# Design review: an antibody Fv against a Chloroflexota SH3 domain-containing protein

The target is an SH3 domain-containing protein from Chloroflexota, possibly shown here as a single domain.

Target sequence: MPQYSMTPISNGTRLRTDHNTFSSSITSYNRGQLIVGDEVWEAPADGPEVRRGDKWLHVTSVDGVNLVDRGWMAYIHKGVPICNNFQEIPDPDPDPTPMFPESFVLTDPSGTRAEYVFVRVIEE

Starting Fv: VH: QVQLVQSGAEVKKPGASVKVSCKASGYNFTFSVIHWVRQAPGQGLEWMGRIIMISGNAKYAPRLQDRVTMTRDTSTSTVYMELSSLRSEDTAVYYCARGPVGSYYEHWYFAYWGQGTTVTVSS VL: DVVMTQSPLSLPVTLGQPASISCKSSQSLLHSNGNNYLNWFQQRPGQSPRRLIYKVSNRDSGVPDRFSGSGSGTDFTLKISRVEAEDVGVYYCMQYLGELTTFGQGTRLEIK

Predicted structure:
Amino acid sequence: MPQYSMTPISNGTRLRTDHNTFSSSITSYNRGQLIVGDEVWEAPADGPEVRRGDKWLHVTSVDGVNLVDRGWMAYIHKGVPICNNFQEIPDPDPDPTPMFPESFVLTDPSGTRAEYVFVRVIEE
Amino acid sequence: QVQLVQSGAEVKKPGASVKVSCKASGYNFTFSVIHWVRQAPGQGLEWMGRIIMISGNAKYAPRLQDRVTMTRDTSTSTVYMELSSLRSEDTAVYYCARGPVGSYYEHWYFAYWGQGTTVTVSS
Amino acid sequence: DVVMTQSPLSLPVTLGQPASISCKSSQSLLHSNGNNYLNWFQQRPGQSPRRLIYKVSNRDSGVPDRFSGSGSGTDFTLKISRVEAEDVGVYYCMQYLGELTTFGQGTRLEIK
């Protein structure tokens, strides 16, 4: 599922219950906050609450914190950017591969040293 | 391959400032959040704060917010942590680590760490 | 602040025996989306911390399946079914529910 990020240009950029300016404001966010969402909506035609070509993002997190109440934020309105740095985020990195030293040495309480070797899991 | 490489060890006197760098590679730097965590000798991990790469906005642990500043340079994919008014209890290893940009990326949370930077504050 | 409390702080274990580490938070880590935002880390002597488990029970790639995590709300557990020599180190839980992140004090695992 594609993910998108953007940043509000101005303080007080609204998060709304739907992708139009008649819908209720849930809250607002400020310039420079990291807005992440999972769906883009583009207005197909002019209407009283939108203009053709207006672009909205369905927001799922802000500043790395998951939203309780998800909503919509405009990023293009009447041809004017409301948010900048709009980009599709790459797919997540694969799970991290642990850094394995080939071996390590432990010394027991008697002073005896033992070298331990890591083994690699082989998947079939 | 994701990599976070930190600047070298520092020795400082009380009252001075230190600025530690963390250079990121192997991923799109602008889609990340970098956290700073420190560890005093023989002690546990203490979260210091985080900075959002695309905006430069930072949030700090309340205990440190008066003395810590985090900045970044997107052109060099480098994050900086500056701690001022150093005290002997600031002697620690300082780590940078990558955090998530959203819920879809939760497996990013501290999956990759820098090698650590030792800061020693002594009279 | 969310306070994370680990027990025990020191855990001597005989090779091949199980180990269990408790982590308790002062506030629930359960988000309204049903997830608990708690990770486990291992720090071997002289190394940076390494993540073992994210969101309570999701094992990272390359982490042996003898490591498992469980719990919800305020009570969480990391278990090692059979301790091996390479498991020596300090284990930390960490909460990341909101804007602030906090770690437990750490549990030092040692071989008897």

The site consists mostly of loops, taking in the N-terminus, L34, the D63–R70 segment and the acidic, proline-rich stretch around P92. Binder residues carry VH or VL and are numbered sequentially along each chain; unprefixed residues are the target's. Nothing here is measured: structures and binding outcomes alike are predictions. Each design is compared with its parent, the best design so far.

## CDR-H2, CDR-H3 and nearby VL positions

Carrying VH I52V + VH Y104S, the modelled complex appears less stable than the parent's. In the parent, VH I52 rests against L34 and D63, and VH Y104 against Q3 and P92. Both replacements remove packing surface, but the variant cannot be placed reliably, so the cause is uncertain.

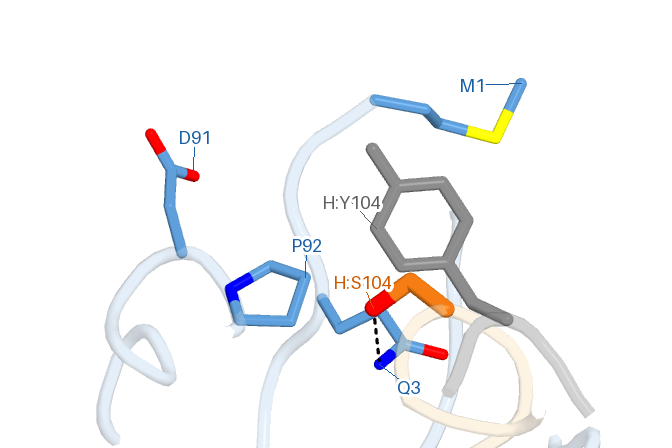
VH Y104S near M1, Q3, D91 and P92, with the old side chain gray, the new one orange and target residues blue. These views use one predicted model apiece and draw its polar contacts as dashes; the text counts only contacts that most of the models share.

Once VH Y112F + VL Y54N is made, the binder is expected to grip about as tightly as the parent, which is retained. Either ring at VH 112 lies against P96, suggesting a dispensable hydroxyl. Framework residue VL Y54 only grazes D95, so there is little contact to lose.

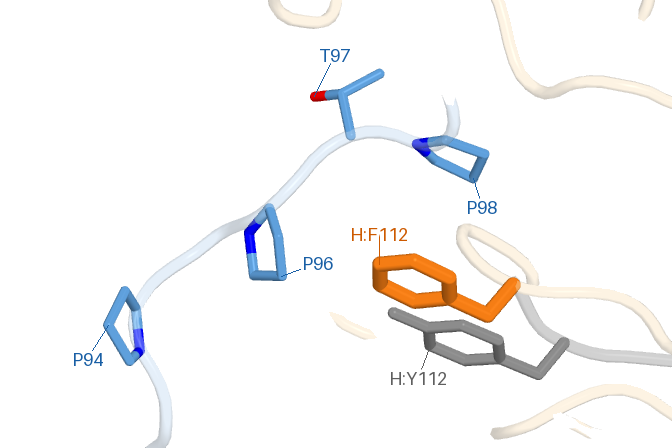
VH Y112F near P94, P96 and P98.

Applied to the parent, VH I52M + VL Y37Q is predicted to harm binding. A flexible side chain replaces a branched one beside L34 and D63, and CDR-L1 gives up a tyrosine that hydrogen-bonds to N66. Either could matter, and there is no dependable pose to distinguish them.

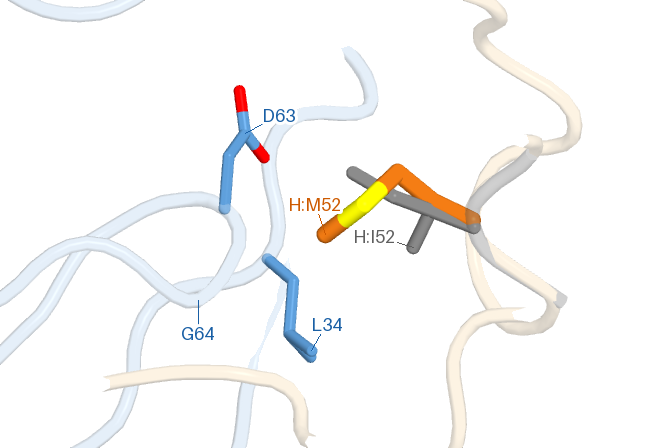
VH I52M, overlaid on the parent's pose, near L34, D63 and G64.

The binder bearing VH Y104N + VH W108R, both in CDR-H3, is predicted to stick far better and becomes the parent. Where tyrosine lay against Q3 and P92, VH N104 hydrogen-bonds to the M1 backbone and, through its own backbone, to Q3. VH R108 keeps tryptophan's contact with D93 and adds salt bridges to D91 and D93, a natural match for this acidic stretch.

The pose also shifts, bringing VH Y27 and VH N28 onto P92 and taking VH I52 and VH V101 off L34. The gain cannot be assigned to either replacement alone.

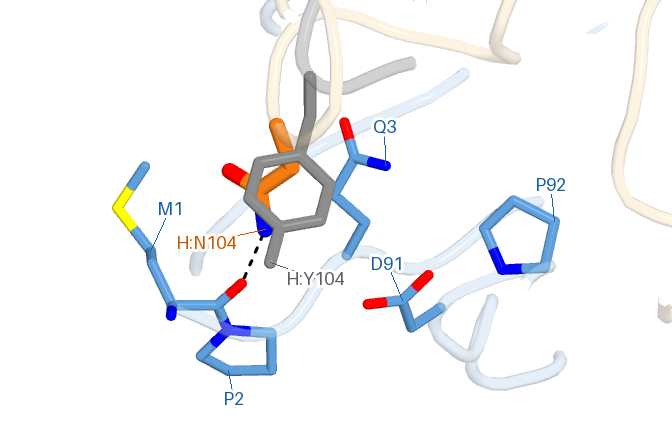
VH Y104N near M1, P2, Q3, D91 and P92.

## Around L34 and P92

As a variant of the parent, VH S55T in CDR-H2 is a stronger predicted binder and is carried forward. Serine scarcely reaches L34, whereas threonine settles against it. The added methyl group probably gives that leucine a nonpolar partner.

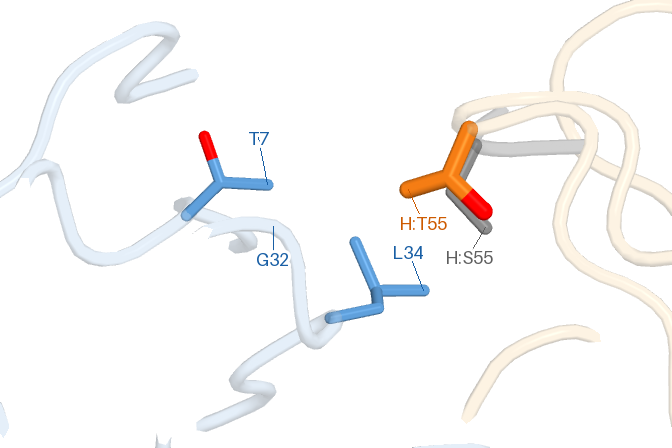
VH S55T near T7, G32 and L34.

Once VH F29L + VL V56A is introduced, in CDR-H1 and CDR-L2, computed binding weakens. Neither position contacts the target consistently, before or after, yet VH Y27 and VH N28 lose their hold on P92. This suggests an indirect effect on loop shape.

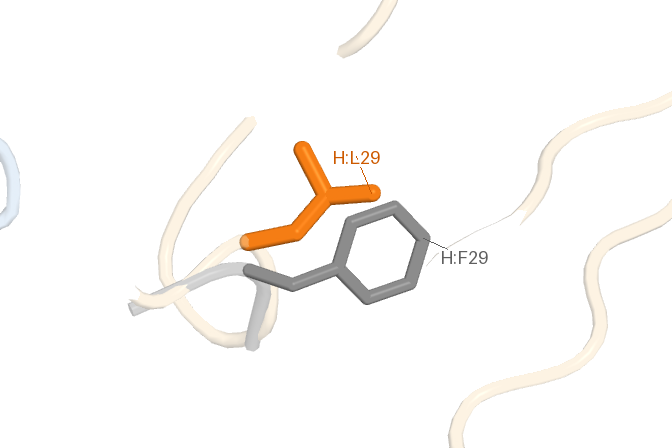
VH F29L, with the parent overlaid on the new pose and no target residue close enough to draw.

Carrying VH Y27F + VH R108N, the complex appears less stable than the parent's in the model. Short, neutral VH N108 loses both salt bridges, while VH F27 keeps D93 but leaves P92. The missing charge is a plausible cause, though it is not isolated.

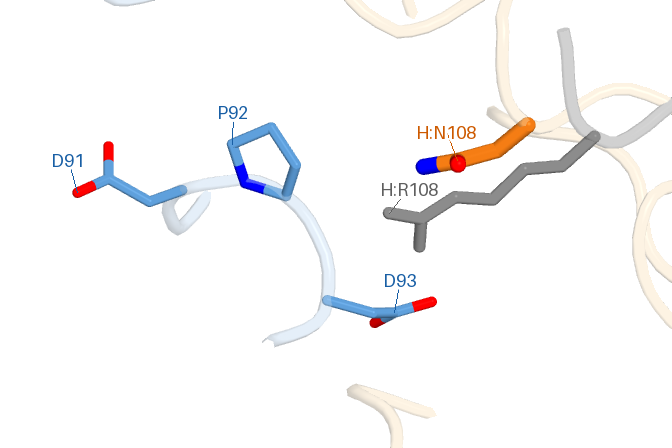
VH R108N near D91, P92 and D93.

Once VH R98Y + VH Y105G is made in CDR-H3, the predicted grip is far looser. The salt bridge from VH R98 to D93 disappears. Glycine only brushes P92, where VH Y105 covered P90–P92 and hydrogen-bonded to the D91 backbone. Losing charge pairing and ring packing together may explain the size of the drop.

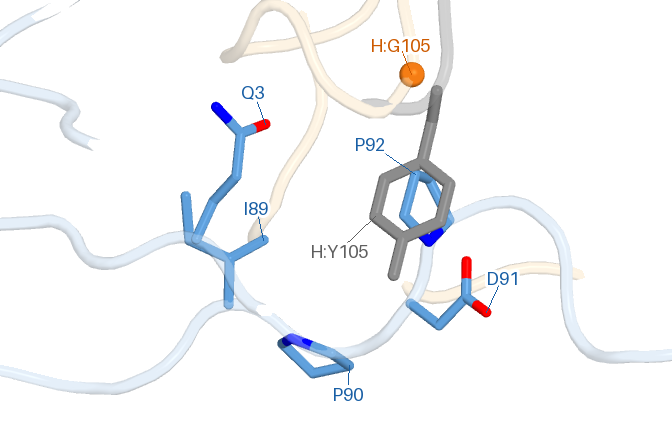
VH Y105G near I89, P90, D91 and P92.

## The D63–R70 loop and CDR-H1

Applied to the parent, VH I52W + VL H31T is predicted to be severely detrimental. In the parent, VH I52 touches D63 and VL H31 hydrogen-bonds to the N66 backbone. Tryptophan may crowd the loop and threonine may fall short of it, but without a trustworthy pose both ideas are conjecture.

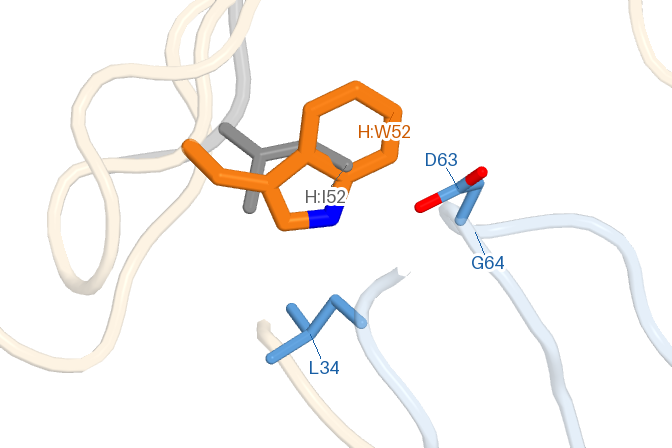
VH I52W near L34, D63 and G64.

The binder bearing VH S103N + VL E99V, in the two CDR3 loops, is expected to stick about as well as the parent, which stays. VH N103 keeps the backbone bond to Q3 and adds hydrogen bonds to Q3, T60 and N66; either residue at VL 99 touches V65. The new bonds may merely repay the cost of displacing water.

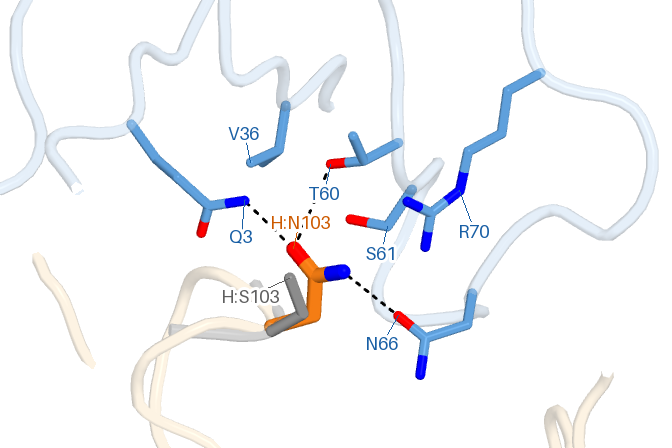
VH S103N near Q3, T60 and N66.

As a variant of the parent, VH F29L alone is a weaker predicted binder. Neither side chain has a lasting target contact, but VH N28 again loses its backbone bond to P92. Phenylalanine probably supports CDR-H1 from within, and its removal could account for the earlier loss alongside VL V56A.

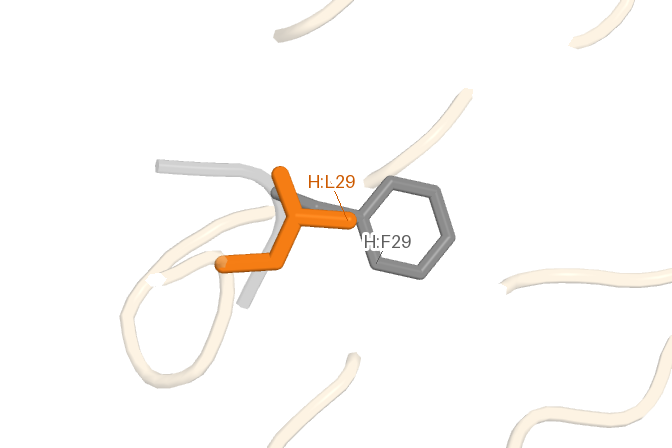
VH F29L, with no target residue near enough to show.

Once VH E106A + VL H31G is introduced, the Fv becomes a far weaker binder in the model. Both original residues hydrogen-bond to N66, and neither small replacement maintains target contact. New contacts from VL S32 and VL Y37 to the same loop apparently do not compensate.

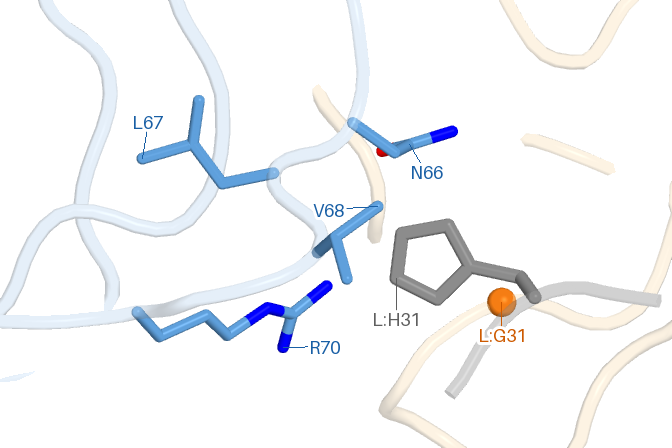
VL H31G near N66, L67, V68 and R70.

## The proline-rich stretch and the CDR-H2 surface

Carrying VH Y105F, the modelled complex appears about as stable as the parent's, and tyrosine stays. Phenylalanine still covers P90–P92 but cannot hydrogen-bond to the D91 backbone. Aromatic rings pack well against prolines, and here the hydroxyl seems to add little.

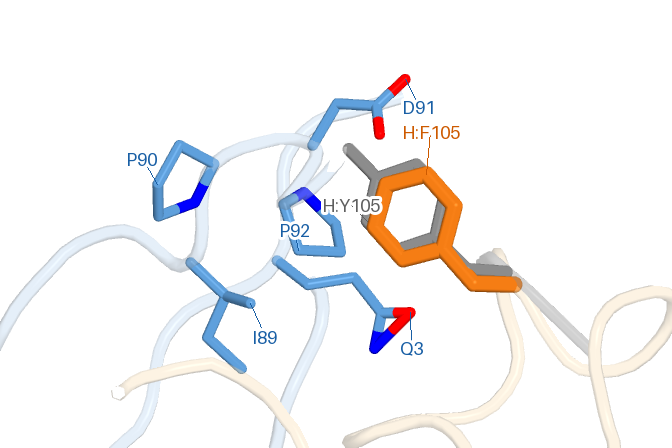
VH Y105F near P90, D91 and P92.

Once VH T55R is made, the binder is expected to grip more loosely. Arginine reaches to T7 and gives up threonine's contact with L34. Together with the serine comparison, this suggests that the position rewards compact packing against the leucine.

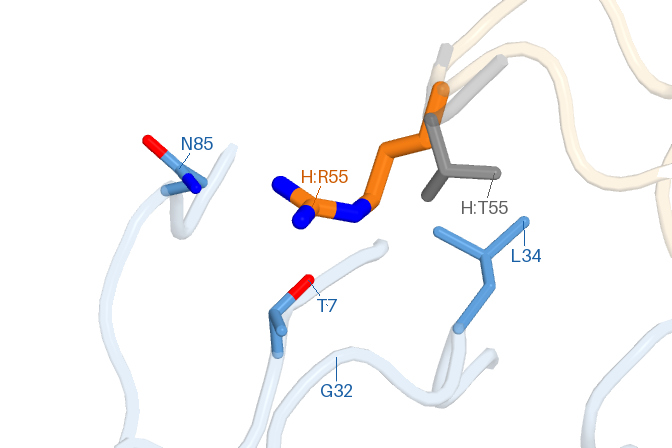
VH T55R near T7, G32, L34 and N85.

Applied to the parent, VH I52V + VL V56A is predicted to benefit binding, and both replacements are kept. VH V52 still touches D63, while VL 56 remains without steady contact. VH R50 gains a hydrogen bond to the G64 backbone and VH N57 one to D63, although some contacts go, including the VH E106 bond to N66.

Smaller valine may let CDR-H2 settle closer, but neither replacement is tested alone. Each also appears in an earlier losing pair, so the accompanying changes seem to matter.

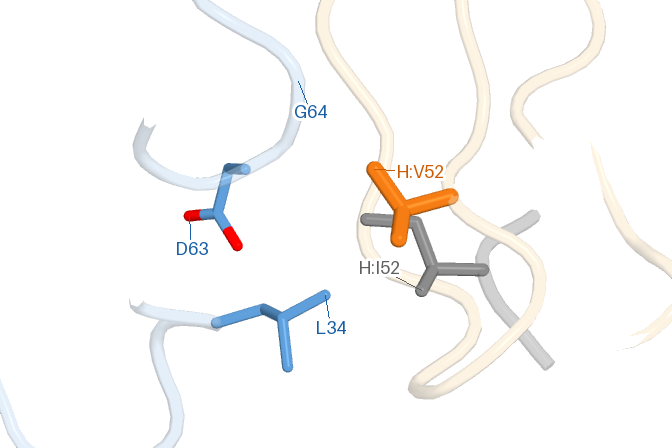
VH I52V near L34, D63 and G64.

## The whole interface

The best design carries VH I52V + VH S55T + VH Y104N + VH W108R + VL V56A. It is predicted to bind far better than the start, with a confidently modelled interface.

Final Fv: VH: QVQLVQSGAEVKKPGASVKVSCKASGYNFTFSVIHWVRQAPGQGLEWMGRIVMITGNAKYAPRLQDRVTMTRDTSTSTVYMELSSLRSEDTAVYYCARGPVGSNYEHRYFAYWGQGTTVTVSS VL: DVVMTQSPLSLPVTLGQPASISCKSSQSLLHSNGNNYLNWFQQRPGQSPRRLIYKASNRDSGVPDRFSGSGSGTDFTLKISRVEAEDVGVYYCMQYLGELTTFGQGTRLEIK

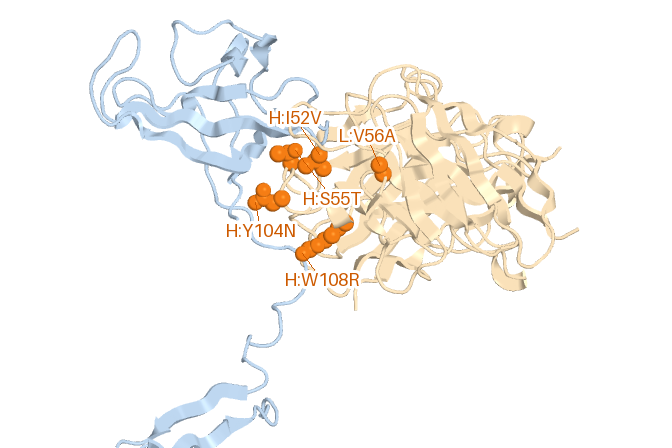
The final complex, with the target pale blue, the binder pale orange and side chains that differ from the start as orange spheres.

Along the acidic, proline-rich stretch, the predictions favor arginines at VH 98 and VH 108 facing the aspartates, an aromatic ring at VH 105, and a VH N28 backbone bond to P92, apparently supported by VH F29. Elsewhere they favor asparagine at VH 104 for the N-terminus, threonine at VH 55 for L34, and a compact branched residue at VH 52 beside D63. Polar VH E106, VL H31 and VL Y37 hold the N66–R70 segment, all three engaging R70 in the final model.

The predictions argue directly against leucine at VH 29 and arginine at VH 55. On evidence from paired replacements only, they also discourage bulk at VH 52, removing the arginines at VH 98 and VH 108 or the ring at VH 105, and trimming the polar side chains that meet N66–R70.